The starting design is an antibody Fv that sits on the biotin carboxyl carrier protein of acetyl-CoA carboxylase, from Pseudomonadota. All structures and changes in binding described here are predicted, not measured.

Target: MLEVTAPFVGIFYRAPRPGAPPYIEVGSQVVEDTTIGIIEVMKLMNAVRAEARGTVVEILVADGAVVEYGQALVRISRGAQRG

Starting design: VH: QVQLVQSGAEVKKPGSSVKVSCKASGGTSDILVISWVRQAPGQGLEWMGWIIIDFGMTNYAQKFQGRVIITADESSNTAYMELNSLKSEDTAVYYCAKVRYPTYSDNPDSNDDALDIWGQGTMVTVSS VL: DIVLTQTPLSLPVSLGDQASISCRSSQSLVYPNGNTYLHWYLQKPGQSPKLLIYKVSNRASGVPDRFSGSGSGTDFTLKISRVEAEDLGVYFCSQSVQSPHFTFGAGTKLELK

Structure prediction before any mutation:
Amino acid sequence: MLEVTAPFVGIFYRAPRPGAPPYIEVGSQVVEDTTIGIIEVMKLMNAVRAEARGTVVEILVADGAVVEYGQALVRISRGAQRG
Amino acid sequence: QVQLVQSGAEVKKPGSSVKVSCKASGGTSDILVISWVRQAPGQGLEWMGWIIIDFGMTNYAQKFQGRVIITADESSNTAYMELNSLKSEDTAVYYCAKVRYPTYSDNPDSNDDALDIWGQGTMVTVSS
Amino acid sequence: DIVLTQTPLSLPVSLGDQASISCRSSQSLVYPNGNTYLHWYLQKPGQSPKLLIYKVSNRASGVPDRFSGSGSGTDFTLKISRVEAEDLGVYFCSQSVQSPHFTFGAGTKLELK
Repeated sequence: MLEVTAPFVGIFYRAPRPGAPPYIEVGSQVVEDTTIGIIEVMKLMNAVRAEARGTVVEILVADGAVVEYGQALVRISRGAQRG
Repeated sequence: QVQLVQSGAEVKKPGSSVKVSCKASGGTSDILVISWVRQAPGQGLEWMGWIIIDFGMTNYAQKFQGRVIITADESSNTAYMELNSLKSEDTAVYYCAKVRYPTYSDNPDSNDDALDIWGQGTMVTVSS
Repeated sequence: DIVLTQTPLSLPVSLGDQASISCRSSQSLVYPNGNTYLHWYLQKPGQSPKLLIYKVSNRASGVPDRFSGSGSGTDFTLKISRVEAEDLGVYFCSQSVQSPHFTFGAGTKLELK
């Protein structure tokens, strides 16, 4: 079980803008460069990548919530590595 | 109370580079965001870029993209602004200023994104 | 890019006068969170700029109540109810919304007649 954590303080968004579909949901398949959400810092939008392969099992933070450095955002069940 | 102290005045030739330092002192638990602003003689203020010291994250004004490099030394709370390929038009006073970084308990009356603490300025003169 | 236009560029006054400085933005300064990111700075001769007013109307710590800010969206005003000698200098409006992240007006020089 892997956690994707916040790299800095900011406002976490699940989608690129209000009304857009979320980047991921529970059950989504992800790879290293899959965007799982964005964190707004100093009015800049910073993509947060999964940085692992697997299946999203839990989303720990609400859309629009403030997050701290190191706070867990998403839990990923590690899928079998290919090879 | 945070204070920003900048390195001393410099005289440079066209085509060279300058690196100005900005040391934050006075103790703070807040994340430090340092913005760089310059002012040519008799002119207004021009934003160059900012850095979040703790993370090394930067944002540059388009005009300076490719010529300015903003870095930091987290252990000493010091930011640096390096401007390359200097021209006479780069003669200016270079200021660093602290940007108030939003926190969990932000309210609408905070001075977030304002430049609330300014360094004393560093005169950089570019002449042959 | 957001452009801030200040008027007047020079404002001659007598001490005790009321002064009014305008700042107009080419785009709305209202951010999606509902805040308006328009600030005012004073640069006294030979000094660094100092924050006066943040987010339209909020006075920075230590700023006398003779300074007040107002406005909305794209049109903003700084007023000084009774000008004192320490108020002389150049006033800049500034935005901190987007592109470039910080933009400044050209300044208004408040000076004695």

Residues are numbered sequentially along each chain. Binder residues carry the prefix VH or VL, and all others belong to the target.

The Fv surrounds the target loop containing M42 and K43. VH V33, W50, V99 and Y101 and VL H101 gather around M42. K43 forms a salt bridge with VH D113, lies against VL Y31 and Y37, and hydrogen-bonds to the backbone of VL S96. VL Y31 also hydrogen-bonds to E40, while VH F55 and I31 cover F8 and V9. Each trial is compared with the parent, the best design so far.

## Trial 1: VL V97A

VL V97A is predicted to give a gain in binding. This CDR-L3 residue only grazes K43 as either valine or alanine. Elsewhere, VH I52 meets M42, while VH Y101 loses V41 and V9, including a hydrogen bond to the V9 backbone. The contacts do not explain the gain, though a smaller side chain may let the loop settle better. The variant becomes the parent.

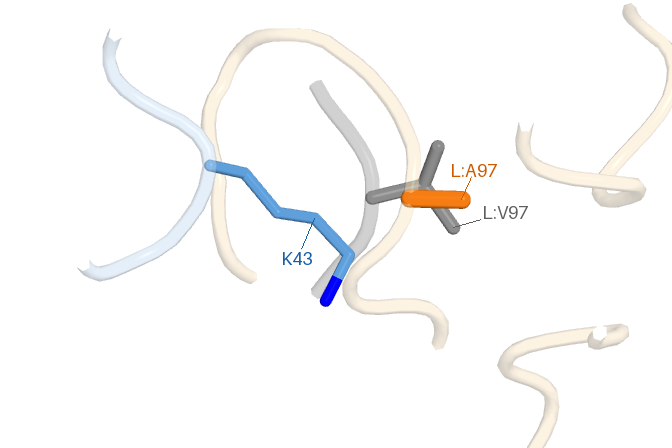
VL V97A beside K43, with the old side chain in gray, the new one in orange and the target in blue. Each close-up shows one of several predicted models, with close polar atoms joined by dashes; the text counts only contacts that most of the models share.

## Trial 2: VH D113Y + VL S96F

With VH D113Y + VL S96F, the binder may well bind more avidly, by prediction. In CDR-H3, aspartate gives up its salt bridge to K43, and in CDR-L3, serine had only brushed that lysine. Both new rings lie against M42 and K43. VL P100 also reaches L44, while VL H101 leaves M42.

Methionine and the hydrocarbon stem of lysine are good partners for aromatic rings, which plausibly repays the lost charge pair. The credit cannot be divided, and both mutations are carried forward.

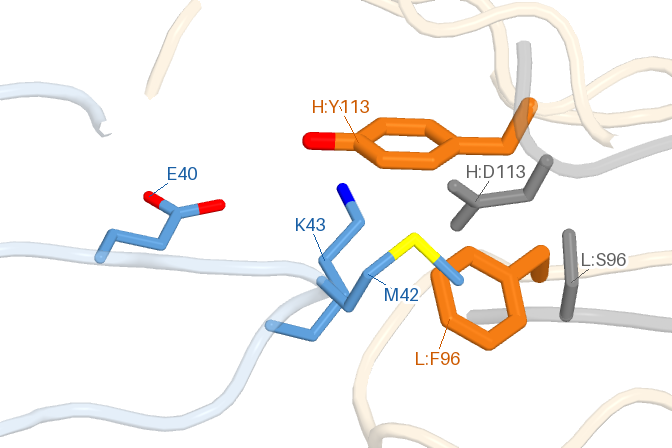
VH D113Y + VL S96F with E40, M42 and K43.

## Trial 3: VH N111I + VL A97V

Should VH N111I + VL A97V be adopted, the target is expected to be held far more weakly. In CDR-H3, isoleucine rests on I11, which asparagine hardly reached. The restored valine skims K43 as alanine did, and VL S99 moves against that lysine. Nothing here accounts for the loss, although trial 1 casts suspicion on the valine. The parent stays.

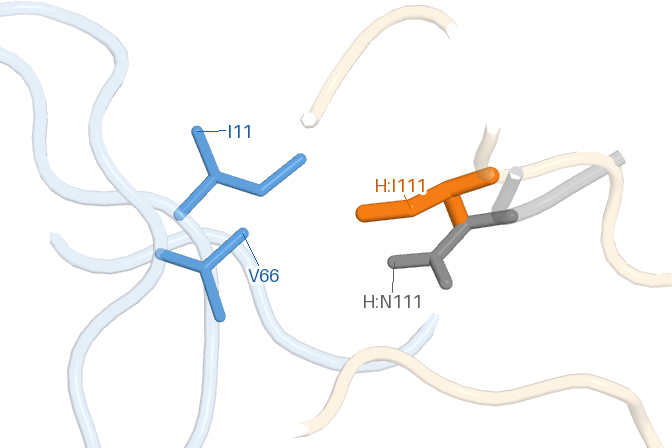
VH N111I with I11 and V66.

## Trial 4: VH W50D + VL Y31V

The computed verdict on VH W50D + VL Y31V is a large loss, and no reliable pose emerges. In the parent, the CDR-H2 tryptophan spans M42 and L44, and the CDR-L1 tyrosine lies along E40 and K43, hydrogen-bonding to E40. Aspartate would put a charge against hydrophobic side chains, and valine has neither the reach nor the hydroxyl of tyrosine. Either could be responsible, and both are dropped.

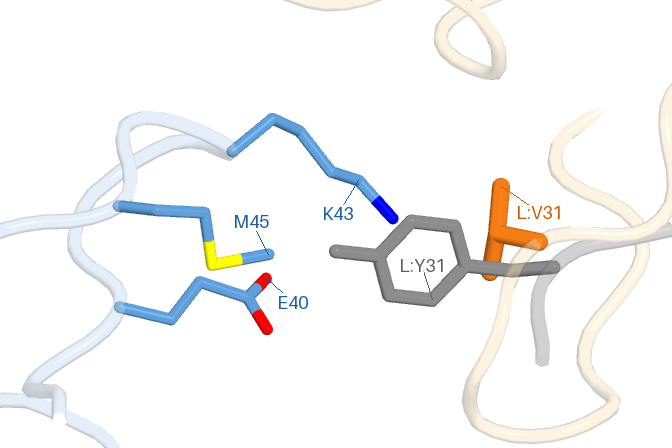
VL Y31V laid onto the parent's pose, with E40, K43 and M45.

## Trial 5: VH N111I

With VH N111I alone, the binder is predicted to bind much as before. Isoleucine again turns a glancing approach to I11 into hydrophobic packing, but a sensible new contact need not bring a benefit. The result points to VL A97V as the cause of the loss in trial 3. The parent is unchanged.

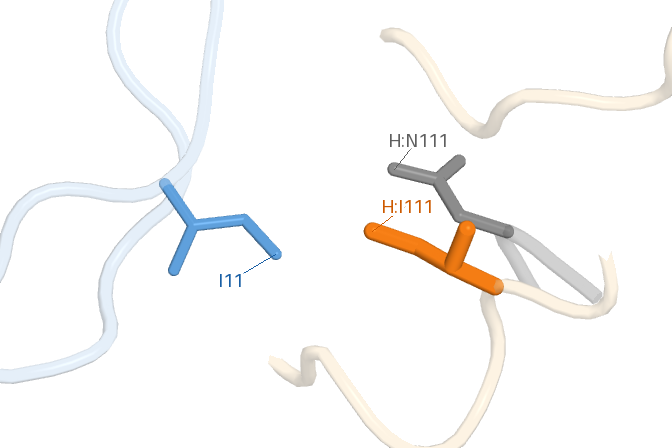
VH N111I beside I11.

## Trial 6: VL A97V

Should VL A97V be adopted alone, the modelled hold on the target becomes far weaker. The residue itself still scarcely meets K43. VL S99 gains packing on K43 and hydrogen bonds to the K43 and L44 backbone, but VH I52 leaves M42 and VH P108 leaves I11.

Alanine has now outperformed valine in both directions. The branched side chain may shift CDR-L3 in a way that the new hydrogen bonds cannot repay. Alanine stays.

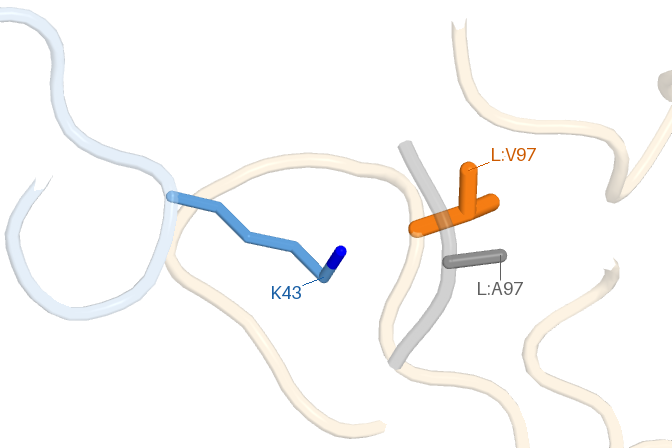
VL A97V beside K43.

## Trial 7: VH D109N

For VH D109N, the predicted verdict is neutral. Neither aspartate nor asparagine keeps a steady contact with the target from this CDR-H3 position, which probably explains why removing the charge matters little. The parent is retained.

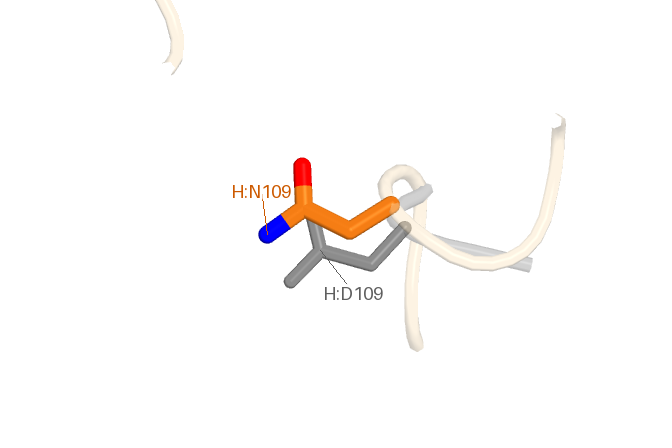
VH D109N, with no target residue near enough to draw.

## Trial 8: VL Q98H

With VL Q98H, the binder is expected to bind about as well as before. Glutamine has no lasting contact from this CDR-L3 position, and histidine just brushes K43. VH Y101 regains its packing and backbone hydrogen bond at V9, and VH P102 meets V66. Meanwhile VH W50 loses L44, VH I52 loses M42 and VH P108 loses I11. These shifts may cancel, and the parent stands.

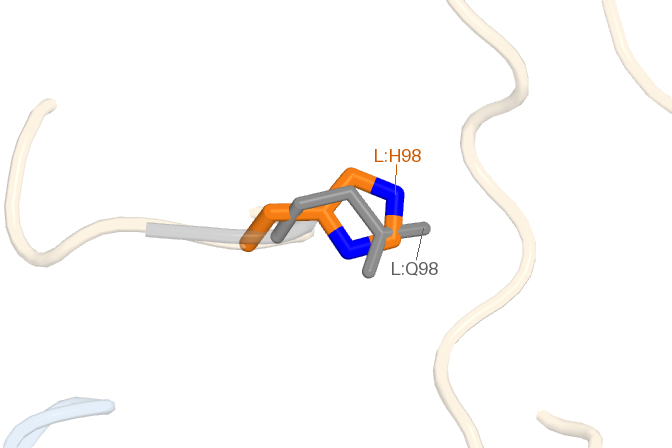
VL Q98H, with no target residue close enough to show.

## Trial 9: VH F55D + VL F96A

Should VH F55D + VL F96A be adopted, the predicted grip is far weaker, with no dependable pose. In the parent, VH F55 in CDR-H2 meets F8, and VL F96 covers M42 and K43. Aspartate is a poor substitute against a phenyl ring, and alanine would leave much of the other site uncovered. Their separate costs are unknown, and neither is kept.

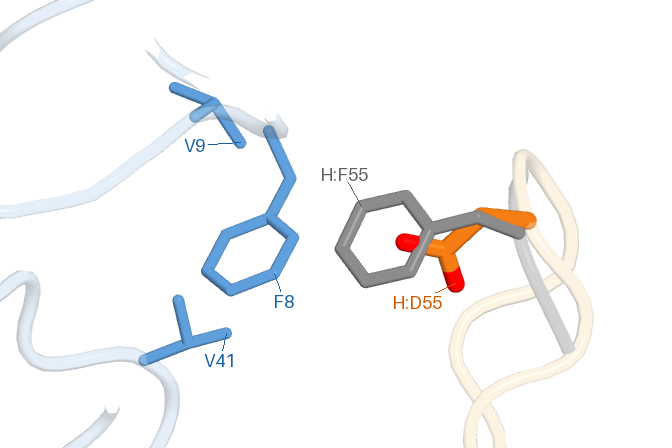
VH F55D laid onto the parent's pose, with F8, V9 and V41.

## Trial 10: VH Y101F + VL F96S

VH Y101F + VL F96S comes out as a large predicted loss, and the Fv cannot be placed with confidence. Both original rings touch M42, and VL F96 also touches K43. The CDR-H3 mutation removes only a hydroxyl, whereas the return to serine removes a whole ring. The latter seems the likelier cause, but this pair cannot establish it. The parent remains.

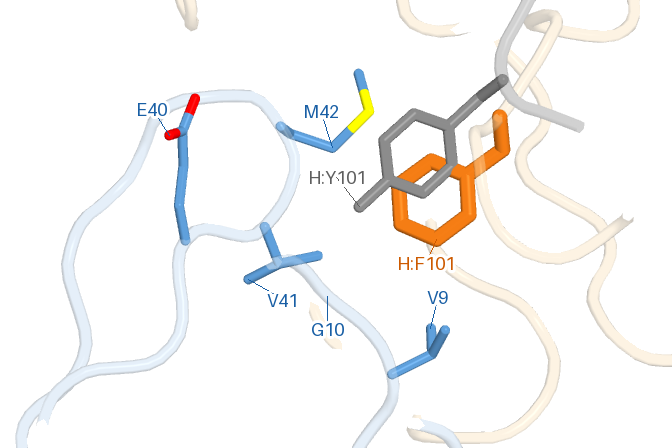
VH Y101F with V9, G10, E40, V41 and M42.

## Trial 11: VH Y101F + VL F96I

With VH Y101F + VL F96I, the binder is predicted to bind less avidly. VH F101 keeps M42 and adds V9 and V41. VL I96 hydrogen-bonds to K43 through its backbone but lacks the ring's packing on M42 and K43, and VH I52 slips off M42.

Only VL position 96 differs from trial 10, so isoleucine serves better than serine in this setting, perhaps through its hydrophobic bulk. The pair is still set aside.

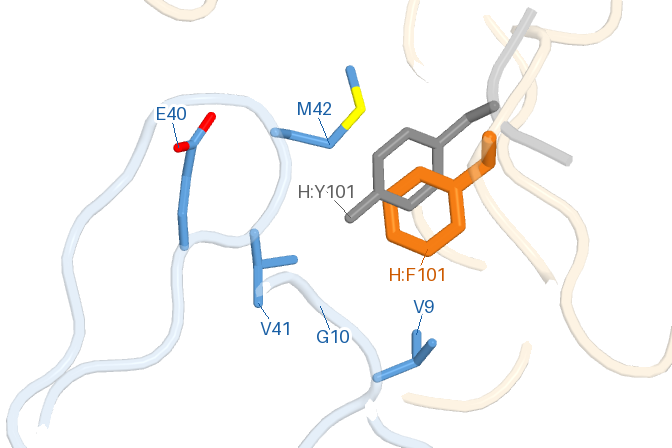
VH Y101F among V9, G10, E40, V41 and M42.

## Trial 12: VH V33I + VH D109N + VH N111I + VL Q98H

Should VH V33I + VH D109N + VH N111I + VL Q98H be adopted, the target is expected to be held more tightly. In CDR-H1, VH I33 touches M42 as valine did, with an extra carbon. VH N109 stays clear of the target, VH I111 rests on I11, VL H98 grazes K43, and VH I52 loses M42.

The last three mutations were each neutral alone, so a snugger fit around M42 is an attractive explanation. However, VH V33I is not isolated, and small effects could be combining. All four enter the parent.

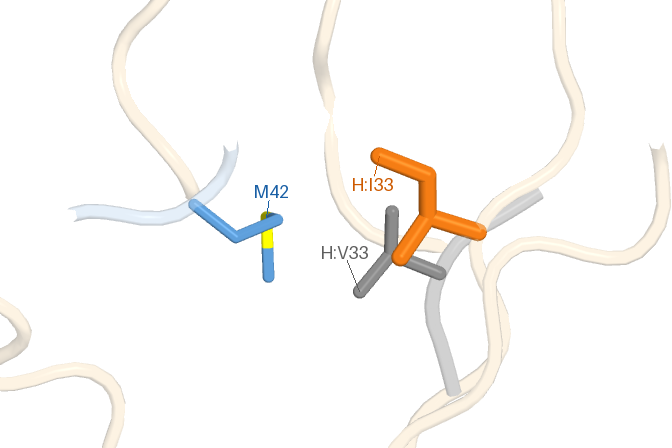
VH V33I beside M42.

## Trial 13: VH P108T + VL Y31H + VL Y37N + VL F96G

The modelled verdict on VH P108T + VL Y31H + VL Y37N + VL F96G is a large loss, without a trustworthy pose. In the parent, the CDR-H3 proline meets I11 and the three VL rings flank K43, with VL Y31 also bonding to E40 and VL F96 covering M42. Smaller or more polar replacements probably dismantle the lysine's aromatic surroundings, though no single mutation can be blamed. None is kept.

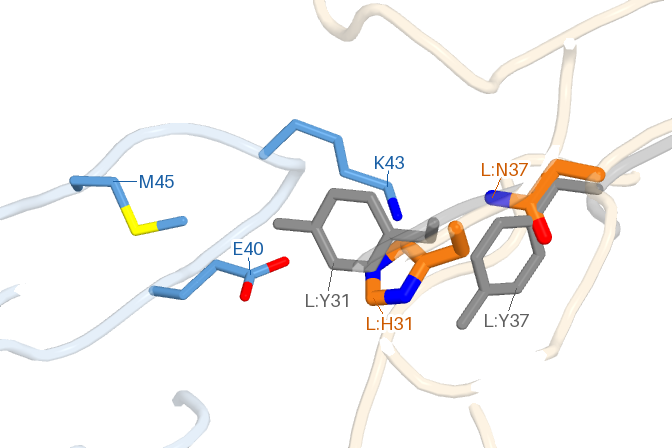
VL Y31H + VL Y37N laid onto the parent's pose, with E40, K43 and M45.

## Trial 14: VL P100I

With VL P100I, the binder is expected to bind far less avidly. Proline rests on L44, and isoleucine touches both L44 and K43. VH I52 also gains V41 and M42, and the VL F96 backbone hydrogen-bonds to K43. These added contacts leave the loss unexplained. Proline restricts the backbone and may hold CDR-L3 in a useful shape. It stays in place.

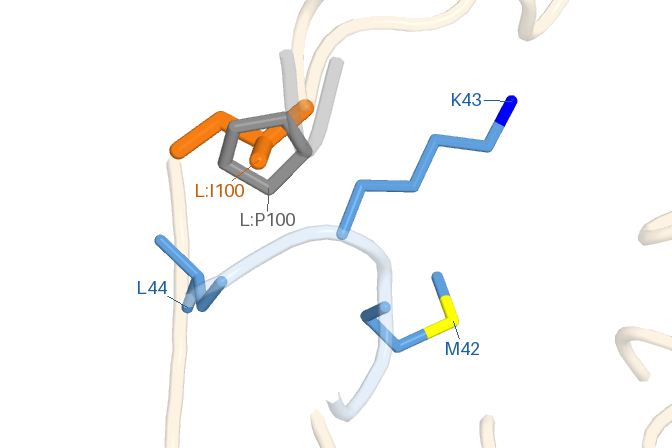
VL P100I with M42, K43 and L44.

## Trial 15: VH T103I + VL F96G

Should VH T103I + VL F96G be adopted, the computed hold is weaker. In CDR-H3, isoleucine keeps threonine's contacts with V9 and V66 and adds G10, but glycine loses steady contact with M42 and K43. VH I52 gains V41 and M42, and VH M57 gains L44, while VH I111 leaves I11 and VL Y31 leaves E40. The missing ring and lost E40 hydrogen bond may outweigh the additions. The parent is kept.

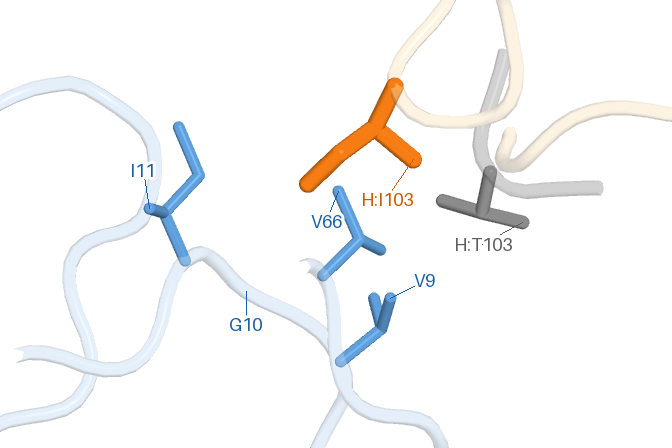
VH T103I with V9, G10, I11 and V66.

## Trial 16: VH Y101N + VH P108L + VL S99G + VL P100E

For VH Y101N + VH P108L + VL S99G + VL P100E, the prediction is a large loss, with no convincing pose. In the parent, these residues touch M42, I11, K43 (faintly) and L44, respectively. The variant removes a ring from M42 and would bring a charge near L44. Losing two prolines and adding a glycine may also loosen CDR-H3 and CDR-L3. The causes cannot be separated, and the set is discarded.

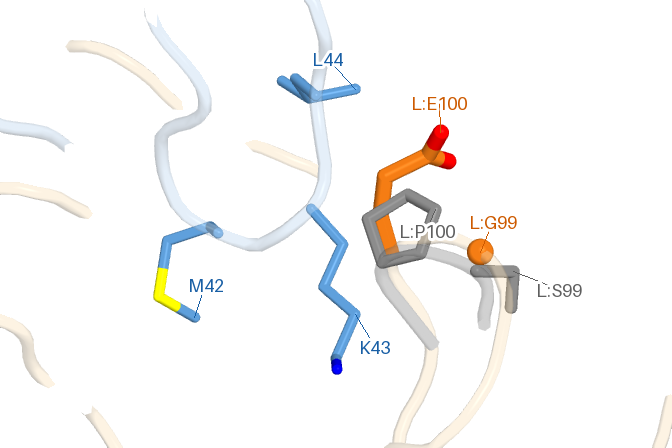
VL P100E + VL S99G with M42, K43 and L44.

## Trial 17: VH M57I + VL F96L

With VH M57I + VL F96L, the binder is predicted to bind less avidly. In CDR-H2, methionine lies against V41, whereas isoleucine only skims L44. Leucine preserves the ring's contacts with M42 and K43. VH I52 and Y101 pick up V41, but VH F55 loses V9, and VL Y31 loses its packing and hydrogen bond at E40. Both replacements are hydrophobic, so shape and reach probably matter. The parent stands.

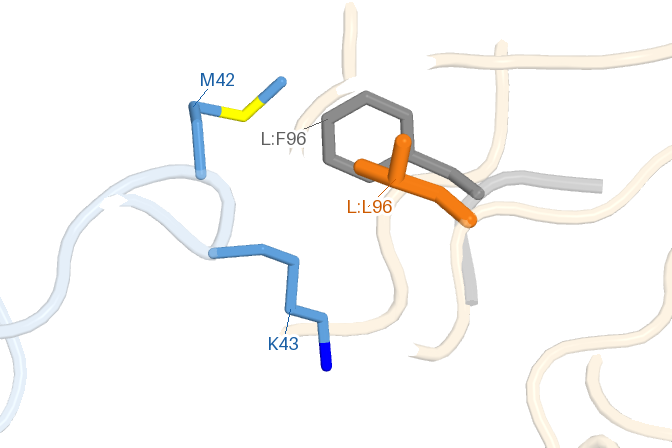
VL F96L with M42 and K43.

## The resulting design

The best design overall comes from trial 12. It carries VH V33I + D109N + N111I + D113Y and VL S96F + V97A + Q98H. It is predicted to bind far better than the start, and its modelled interface is moderately confident.

Final design: VH: QVQLVQSGAEVKKPGSSVKVSCKASGGTSDILIISWVRQAPGQGLEWMGWIIIDFGMTNYAQKFQGRVIITADESSNTAYMELNSLKSEDTAVYYCAKVRYPTYSDNPNSIDYALDIWGQGTMVTVSS VL: DIVLTQTPLSLPVSLGDQASISCRSSQSLVYPNGNTYLHWYLQKPGQSPKLLIYKVSNRASGVPDRFSGSGSGTDFTLKISRVEAEDLGVYFCSQFAHSPHFTFGAGTKLELK

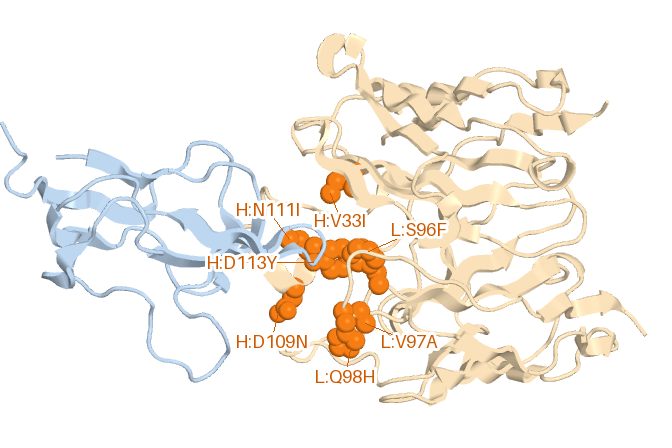
The whole final complex, with the target in pale blue, the binder in pale orange and side chains that differ from the start as orange spheres.

## What the target wants

The predictions favor a hydrophobic, largely aromatic enclosure for M42 and K43. VH I33, W50, V99 and Y101 and VL F102 surround the methionine, VL Y31 and Y37 flank the lysine, and VH Y113 and VL F96 touch both. The salt bridge to K43 appears dispensable when these last two rings arrive together. Every variant replacing VL F96 fares worse, although each also carries another mutation.

Around this core, the favored design offers a tyrosine hydroxyl to E40 from VL Y31 and nonpolar surface elsewhere: VH F55 and I31 at F8 and V9, VH M57 at V41, VH T103 at V9 and V66, and VH P108 and I111 at I11. The clearest single-position preferences lie in CDR-L3, with small VL A97, whose backbone bonds to K43, and rigid VL P100 against L44.

The predictions argue against valine at VL 97, isoleucine at VL 100, and combinations that replace interface rings with small, polar or charged side chains. Extra contacts alone are a poor guide, since both of those single substitutions add some and still weaken predicted binding.